# Designing a nanobody against a DUF302 domain-containing protein

The target is a DUF302 domain-containing protein from Bacteroidota.

Target sequence: METQYTVTHISVKLESGFAEFTRELEAALGRLDVPALTKAGHDAEATTLAIKAMQGEDGMTLFNIEDLGHLLSLNGPSRTAKRYFVGNYLRASQIISTDIRLGLYAPLRVLVYEAEDQTAYAEYDLPSSQFSMFGDELITKSGFGLDTKLKNIITLADEWAKLKN

Starting nanobody: QVQLQESGGGLVQAGGSLRLSCAASGNTFGSYPSGWYRQAPGKEREFVAGIMSTNRQKYADSVKGRFTISRDNAKNTVYLQMNSLKPEDTAVYYCAVLVLYDDGDEPPNTYWGQGTQVTVSS

Modelled complex:
């Protein structure tokens, strides 16, 4: 079965530079602590406490970073781009338990790159536009919440990157 | 709508100390990034110190090692401890908070206090 749906793509022209913005974004995000989750085992209370302890600003956690600049150096000059996998672990667990297919769309992906004129951009697909495909009201509402959290964390990182240190 | 009230400014001799306070209603500083800025006459407003809800802190180079930002979430108050004050620190000091709305229809917004005067005499 094939299903088509409309996705909203967001492109944010950043006011800060790539190096400053990525530094602040990475500093604002929590860090996934796999050893702590492993020690918690299947104890729901211990797992919840471990997840809350690793959350960053607005409850957002960094799951992975991919340096696309390194990858691109295989076919030309190195470029300045990173792909971030971010989200809220507790929210992700709730929506995936409601519909397992949401495991395809969590964690969220954010691309940060530097254009030729050295302007930095942050780009992502709007979570609510992806989540609404499943026709579940609670999943769609969770998508709108994640829309807000992505906008917030990107705005926070850009504002803090503009502060002189 | 967030309202911020600074206090603790005044006149101090060079080498002295002051502690600024910024109080807000509700649970503002525990939820949102905030900070201190200053503006001397005839100059642009400049960043002094900032604190995230996670307690990560950032300082302007000119104040590193002398100023400390802190927060008391129970009192919904942010502080700036200013030590080893210099005449160059003379300015109006402003508290600010970046409110990150849960509603996706409102953009993040920065709210400012009225300012408190700090004057450092030689």
């Amino acid at each position: 079965m094939e299903t088509q749906y409309t996705v909203t793509h967001i492109s944010v022209k950043l006011e800060s530079g790539f190096a400053e913005f990525t530094r602040e974004l990475e500093a604002a995000l929590g860090r996934l602590d796999v050893p702590a989750l492993t020690k918690a085992g299947h104890d729901a209370e211990a797992t919840t406490l471990a997840i809350k302890a690793m959350q960053g600003e607005d409850g957002m956690t960094l799951f992975n970073i991919e340096d696309l600049g390194h990858l691109l150096s295989l076919n030309g000059p190195s470029r300045t781009a990173k792909r971030y996998f971010v989200g809220n672990y507790l929210r992700a667990s709730q929506i995936i338990s409601t519909d397992i297919r949401l495991g395809l769309y969590a964690p969220l992906r954010v691309l940060v790159y530097e254009a030729e004129d050295q302007t930095a951009y942050a780009e992502y697909d709007l979570p609510s536009s992806q989540f609404s495909m499943f026709g579940d009201e609670l999943i769609t509402k969770s998508g709108f919440g994640l829309d807000t959290k992505l906008k917030n964390i990107i705005t926070l990182a850009d504002e803090w990157a503009k502060l002189k240190n | 709508q967030v309202q911020l009230q600074e206090s603790g400014g005044g006149l101090v001799q060079a080498g002295g100390s002051l502690r600024l306070s910024c109080a807000a209603s509700g649970n503002t500083f525990g939820s949102y990034p905030s900070g201190w800025y200053r503006q001397a006459p005839g100059k642009e407003r400049e960043f002094v110190a900032g604190i995230m809800s996670t307690n990560r802190q950032k300082y302007a180079d000119s104040v590193k090692g002398r100023f400390t930002i802190s927060r008391d979430n129970a009192k919904n108050t942010v502080y700036l401890q200013m030590n080893s004050l210099k005449p160059e620190d003379t300015a109006v000091y402003y508290c600010a908070v970046l409110v990150l709305y849960d509603d996706g229809d409102e953009p993040p917004n920065t709210y400012w206090g009225q300012g408190t005067q700090v004057t450092v005499s030689s």

Residues are numbered sequentially along each chain. Both the structures and the changes in binding come from a computer model that scores predicted interfaces; nothing here has been measured.

## CDR3 and the end of CDR2

What happens if valine takes the place of Leu98 and glutamate the place of Asp102? Both residues are in the binder's CDR3. Leu98 rests against Leu156 and Glu159 on a target helix, while Asp102 sits near the target's Asp58, a like charge. The double mutant is predicted to weaken binding, and the working design stays as it was. The model gives no reliable placement for the new side chains. One plausible reason is that valine, being smaller, covers less of Leu156.

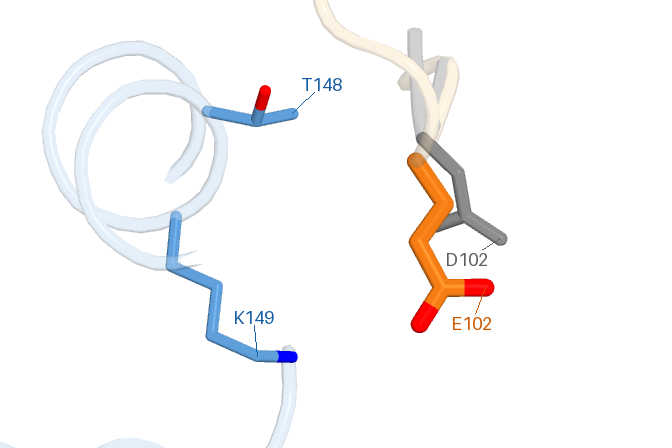
Glutamate in place of Asp102, with the old side chain in gray, the new one in orange and the target's Thr148 and Lys149 in blue, laid onto the earlier design's pose. Only one of the repeated predictions is pictured each time, with dashes for its possible hydrogen bonds; the description keeps to bonds found in a majority of the models.

Could aspartate replace Lys58 in CDR2 while alanine replaces Tyr101 in CDR3? Lys58 forms a salt bridge with the target's Glu24, hydrogen-bonds to the backbone of Trp160, and lies against Trp160 and Asn165. Tyr101 offers only its backbone, bonded to Asn152. This mutant is predicted to strengthen binding, and both mutations are carried forward. The binder's new Asp58 sits near Glu24, a like charge, but gains a salt bridge with Lys164 and bonds to Trp160. Ala101 keeps the backbone bond, so the tyrosine side chain was probably dispensable. The contacts don't settle which mutation helps.

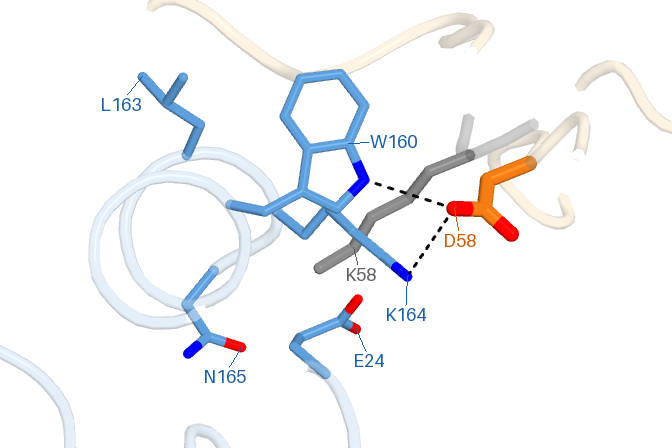
Aspartate in place of Lys58, near the target's Glu24, Trp160, Leu163, Lys164 and Asn165.

## The surface around Leu156 and Trp160

Does arginine suit position 32 in CDR1 when leucine also replaces Met52 in CDR2? Tyr32 has no steady contact with the target, whereas Met52 touches Glu57, Leu156 and Trp160. The pair is expected to reduce affinity, and the working design is kept. Arg32 finds no steady partner either, and Leu52 reaches only Trp160. The shorter leucine side chain may simply cover less of the surface.

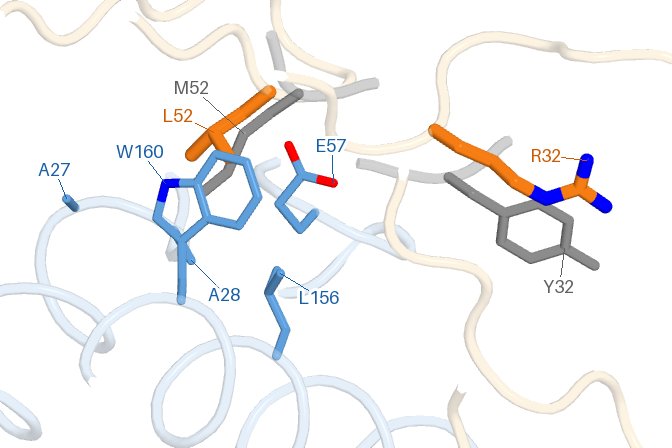
Arginine in place of Tyr32 and leucine in place of Met52, beside the target's Ala27, Ala28, Glu57, Leu156 and Trp160.

What if three residues change at once: tyrosine for Ser34, glycine for Leu100 and leucine for Ala101? Ser34 only grazes Trp160, Leu100 covers Asn152 and Leu156, and Ala101 holds its backbone bond to Asn152. The modelled interface deteriorates badly, so none of the three is kept. No trustworthy pose emerges to show the new contacts. Glycine has no side chain to cover Leu156, which may be part of the cost.

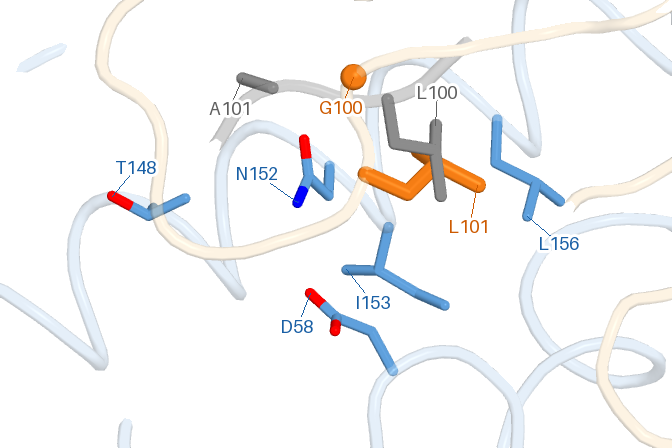
Glycine in place of Leu100 and leucine in place of Ala101, laid onto the earlier design's pose near the target's Asp58, Thr148, Asn152, Ile153 and Leu156.

Would a larger aromatic ring at position 52 and a positive charge at position 54 serve CDR2 better? Here phenylalanine replaces Met52, and lysine replaces Thr54, which touches Gly56 and Glu57 and bonds to Glu57 through both backbone and side chain. The mutant is predicted to impair binding, and the working design stands. Phe52 meets only Trp160, Lys54 bonds to the backbone of Gln55 instead, and Arg56 loses its salt bridge with Glu24. Tyr37 and Phe47 do gain contact with Trp160, but that probably doesn't make up for the lost polar contacts.

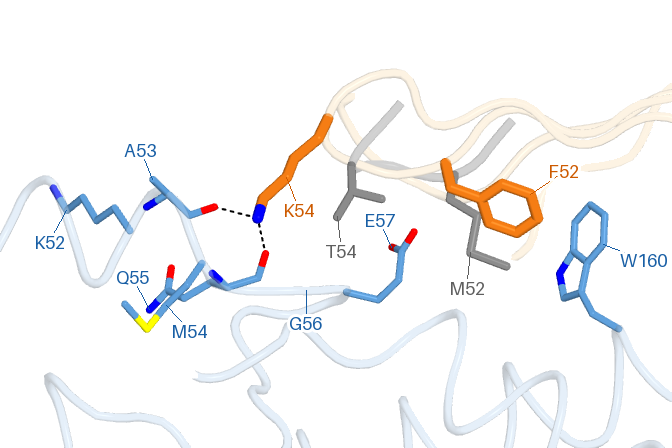
Phenylalanine in place of Met52 and lysine in place of Thr54, near the target's Gln55, Gly56, Glu57 and Trp160.

How do tyrosine in place of Pro33 and arginine in place of Leu98 fare? Pro33, in CDR1, lies against Leu156 and Trp160, and Leu98 also covers Leu156. The pair is predicted to weaken binding severely, and neither mutation is kept. The model is unsure where the new side chains go. A likely problem is arginine's charge, a poor match for nonpolar Leu156.

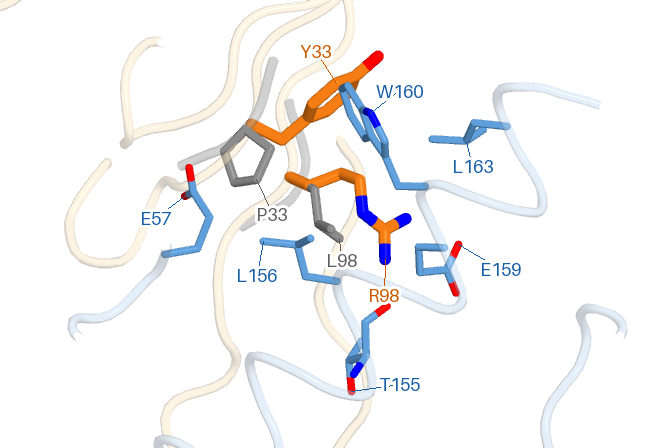
Tyrosine in place of Pro33 and arginine in place of Leu98, laid onto the earlier design's pose by the target's Leu156, Glu159 and Trp160.

## The Glu57 loop and the charged edge

Can isoleucine stand in for Ser31 while asparagine stands in for Thr54? Ser31 makes no steady contact, and Thr54 has the contacts with Gly56 and Glu57 described above. Affinity is expected to fall sharply, and the working design is unchanged. Ile31 still touches nothing steadily, while Asn54 keeps only its backbone bond to Glu57. The loss of threonine's side-chain contacts fits the direction of the change, but hardly its size.

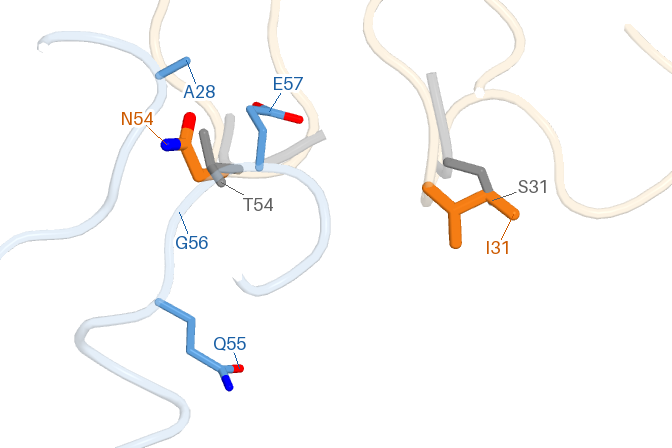
Isoleucine in place of Ser31 and asparagine in place of Thr54, near the target's Ala28, Gln55, Gly56 and Glu57.

What does lysine do back at position 58, joined by threonine for Gln57 and serine for Asp103? Gln57 has no steady contact. The binder's Asp58 pairs with Lys164 but crowds Glu24, and Asp103 only brushes Gly145 and Thr148. The modelled interface improves greatly, and all three mutations join the working design. Lys58 again forms a salt bridge with Glu24, bonds to the backbone of Trp160 and rests on that residue. Nearby, Phe47 shifts from Lys164 to Leu163. Exchanging repulsion at Glu24 for attraction is a likely contributor, though the other two mutations may matter too.

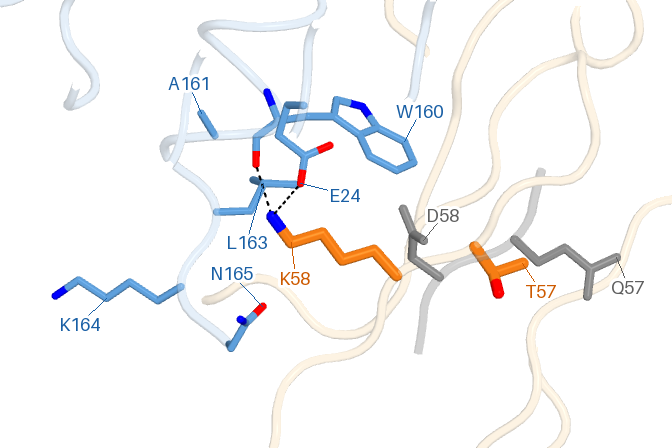
Lysine in place of Asp58 and threonine in place of Gln57, near the target's Glu24, Trp160, Leu163, Lys164 and Asn165.

## CDR1 and CDR2 together

Is there room for isoleucine at Pro33, leucine at Met52 and threonine at Ser53? Pro33 touches Leu156 and Trp160; Met52 now spans Ala28, Glu57, Leu156 and Trp160; Ser53 bonds to Glu57 through backbone and side chain. The triple mutant is predicted to impair binding, and the working design remains. Ile33 adds contact with Glu159, but Leu52 keeps only Trp160, and Thr53 loses its backbone bond. These losses probably outweigh what Ile33 gains.

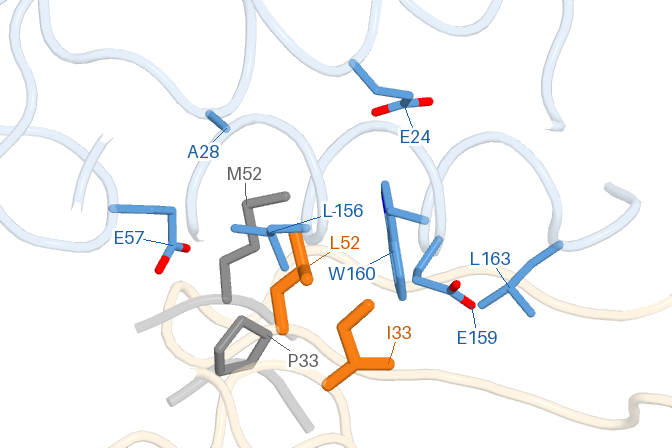
Isoleucine in place of Pro33 and leucine in place of Met52, near the target's Ala28, Glu57, Leu156, Glu159 and Trp160.

What if the charge moves within CDR2, with lysine replacing Met52 and phenylalanine replacing Lys58? Met52 makes the broad contact just described, and Lys58 holds Glu24 and the backbone of Trp160. Binding is predicted to weaken drastically, so neither mutation is retained. The new contacts can't be read with confidence. Phenylalanine has no charge to offer Glu24, which may explain part of the loss.

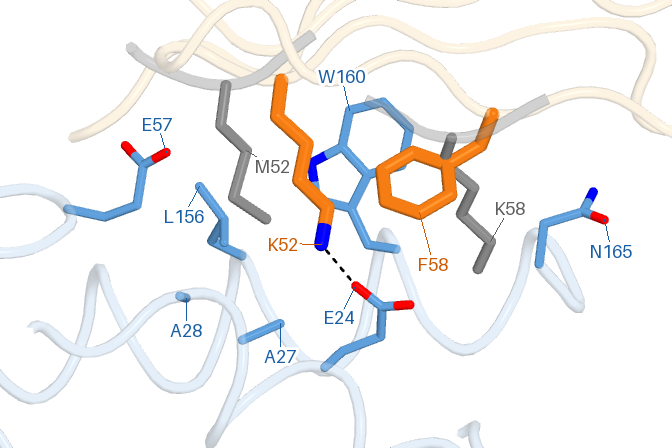
Lysine in place of Met52 and phenylalanine in place of Lys58, near the target's Glu24, Glu57, Leu156 and Trp160.

Does leucine at Met52 behave differently when arginine replaces Asp102? Asp102 now only skims Thr148. The double mutant is expected to reduce affinity, and the working design is kept. Leu52 retains Glu57, Leu156 and Trp160 but loses Ala28; Arg102 still only skims Thr148, and Pro108 loses Asn152. Such small changes in contact don't fully explain the result.

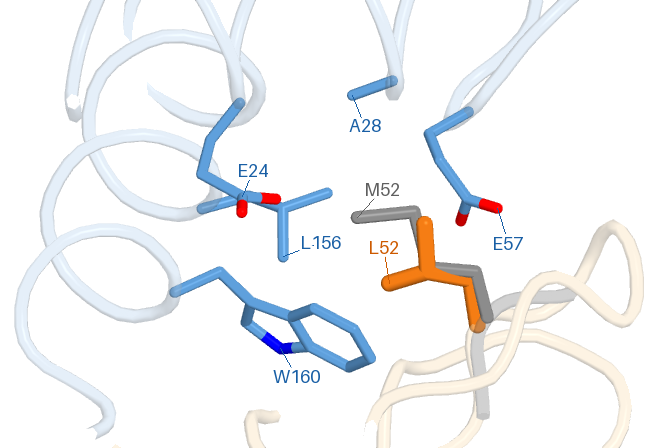
Leucine in place of Met52, near the target's Ala28, Glu57, Leu156 and Trp160.

## CDR1 beside Glu57

What happens when arginine replaces Tyr32 and isoleucine replaces Pro33, with Met52 left alone? Tyr32 still lacks a steady contact, and Pro33 touches Leu156 and Trp160. This pair is predicted to improve binding, and both mutations are carried forward. Arg32 now forms a salt bridge with Glu57 and lies along Leu156, while Ile33 reaches Leu156, Glu159 and Trp160. Opposite charges meeting at Glu57 probably help, even though Met52 gives up Ala28 and Glu57.

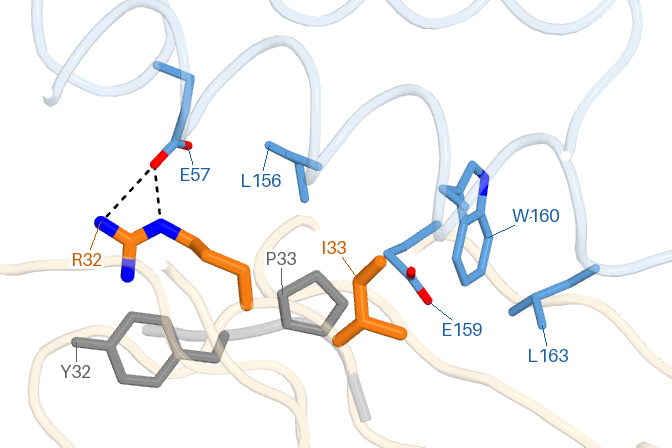
Arginine in place of Tyr32 and isoleucine in place of Pro33, with the old binder laid onto the new pose near the target's Glu57, Leu156, Glu159 and Trp160.

Can Ile33 be trimmed to valine, with alanine replacing Thr57? Ile33 has the three contacts just named, and Thr57 merely grazes Trp160. The modelled interface deteriorates strongly, and the working design stays put. Val33 loses Glu159, Ala57 grazes Trp160 as before, and Arg32 no longer lies against Glu57 and Leu156. Valine's smaller size may leave the contact less well filled.

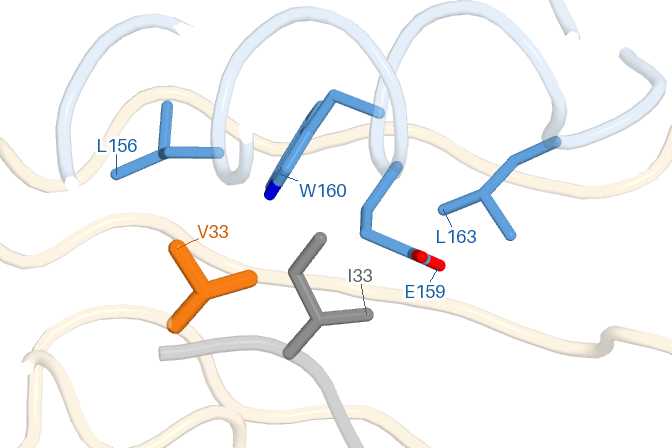
Valine in place of Ile33, near the target's Leu156, Glu159, Trp160 and Leu163.

Could the positive charge sit one position along, with glutamine replacing Arg32 and arginine replacing Ile33? The mutant is expected to reduce affinity heavily, and it is set aside. Arg33 does form a salt bridge with Glu57, and Gln32 bonds to the backbone of the target's Asp58. But the whole pose shifts, and Leu98 loses Leu156 and Glu159. Putting a charge where Ile33 met Trp160 probably sacrifices hydrophobic contact.

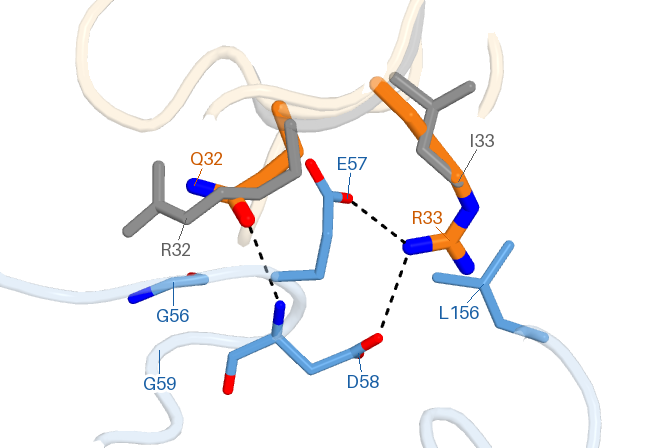
Glutamine in place of Arg32 and arginine in place of Ile33, with the old binder laid onto the new pose near the target's Gly56, Glu57, Asp58 and Leu156.

## CDR3 over the helix

Would tryptophan cover more of the helix than Leu98, with tyrosine back in place of Ala101? Leu98 touches Leu156 and Glu159, and Ala101 keeps its backbone bond to Asn152. The pair is predicted to weaken binding markedly, and the working design is retained. Trp98 does add Thr155, but Tyr101 only grazes Asn152, Arg56 loses Trp160, and Leu100 trades Glu57 for Thr155. The bulkier side chains may push their neighbors out of place.

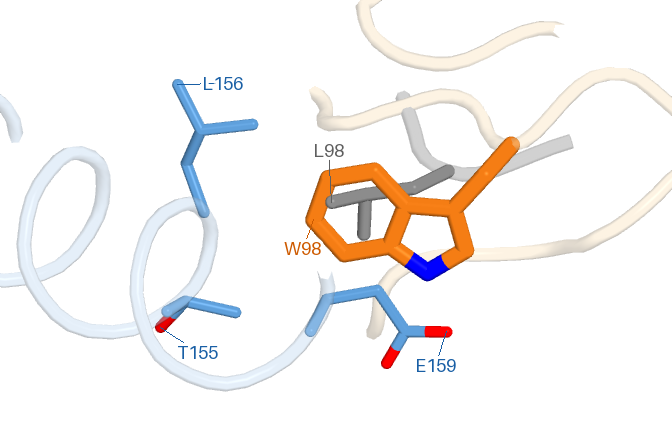
Tryptophan in place of Leu98, near the target's Thr155, Leu156 and Glu159.

The best design overall is therefore the one carrying Arg32, Ile33, Thr57, Ala101 and Ser103, with the original Lys58. It is predicted to bind far more strongly than the starting nanobody.

Final design: QVQLQESGGGLVQAGGSLRLSCAASGNTFGSRISGWYRQAPGKEREFVAGIMSTNRTKYADSVKGRFTISRDNAKNTVYLQMNSLKPEDTAVYYCAVLVLADSGDEPPNTYWGQGTQVTVSS

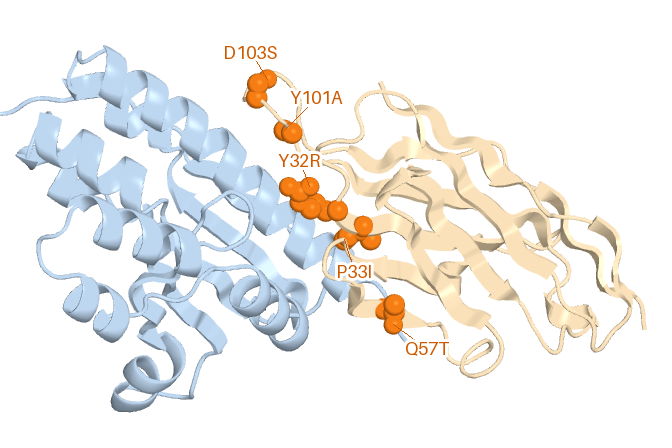
The whole final complex, with the target in pale blue, the binder in pale orange and the side chains that differ from the start as orange spheres.

## What this target wants from a binder

The predictions favor a hydrophobic center flanked by positive charge. The center faces the target's Leu156 and Trp160. Position 33 does best with isoleucine; valine, tyrosine and arginine all appear in losing mutants. Position 98 favors leucine, since valine, arginine and tryptophan each come with a loss. Met52 is worth keeping, as leucine, phenylalanine and lysine all accompany weaker predictions. Every one of these changes was tested alongside others, so the individual blame is uncertain.

Around that center, the target's acidic residues call for positive partners. Arg32 suits Glu57, but only the mutant that paired it with Ile33 and kept Met52 improved. Arg56 pairs with Glu24, and lysine looks best at position 58, where it also bonds to the backbone of Trp160 and Leu163. Aspartate there came with one gain, but a larger one followed its removal.

In CDR3, a small residue at position 101 keeps the backbone bond to Asn152, while leucine and tyrosine both coincide with large losses. Thr54 also seems worth preserving for its contacts near Glu57. The things to avoid are charge against Leu156, extra bulk in CDR3, and shorter side chains where the hydrophobic contact is already well filled.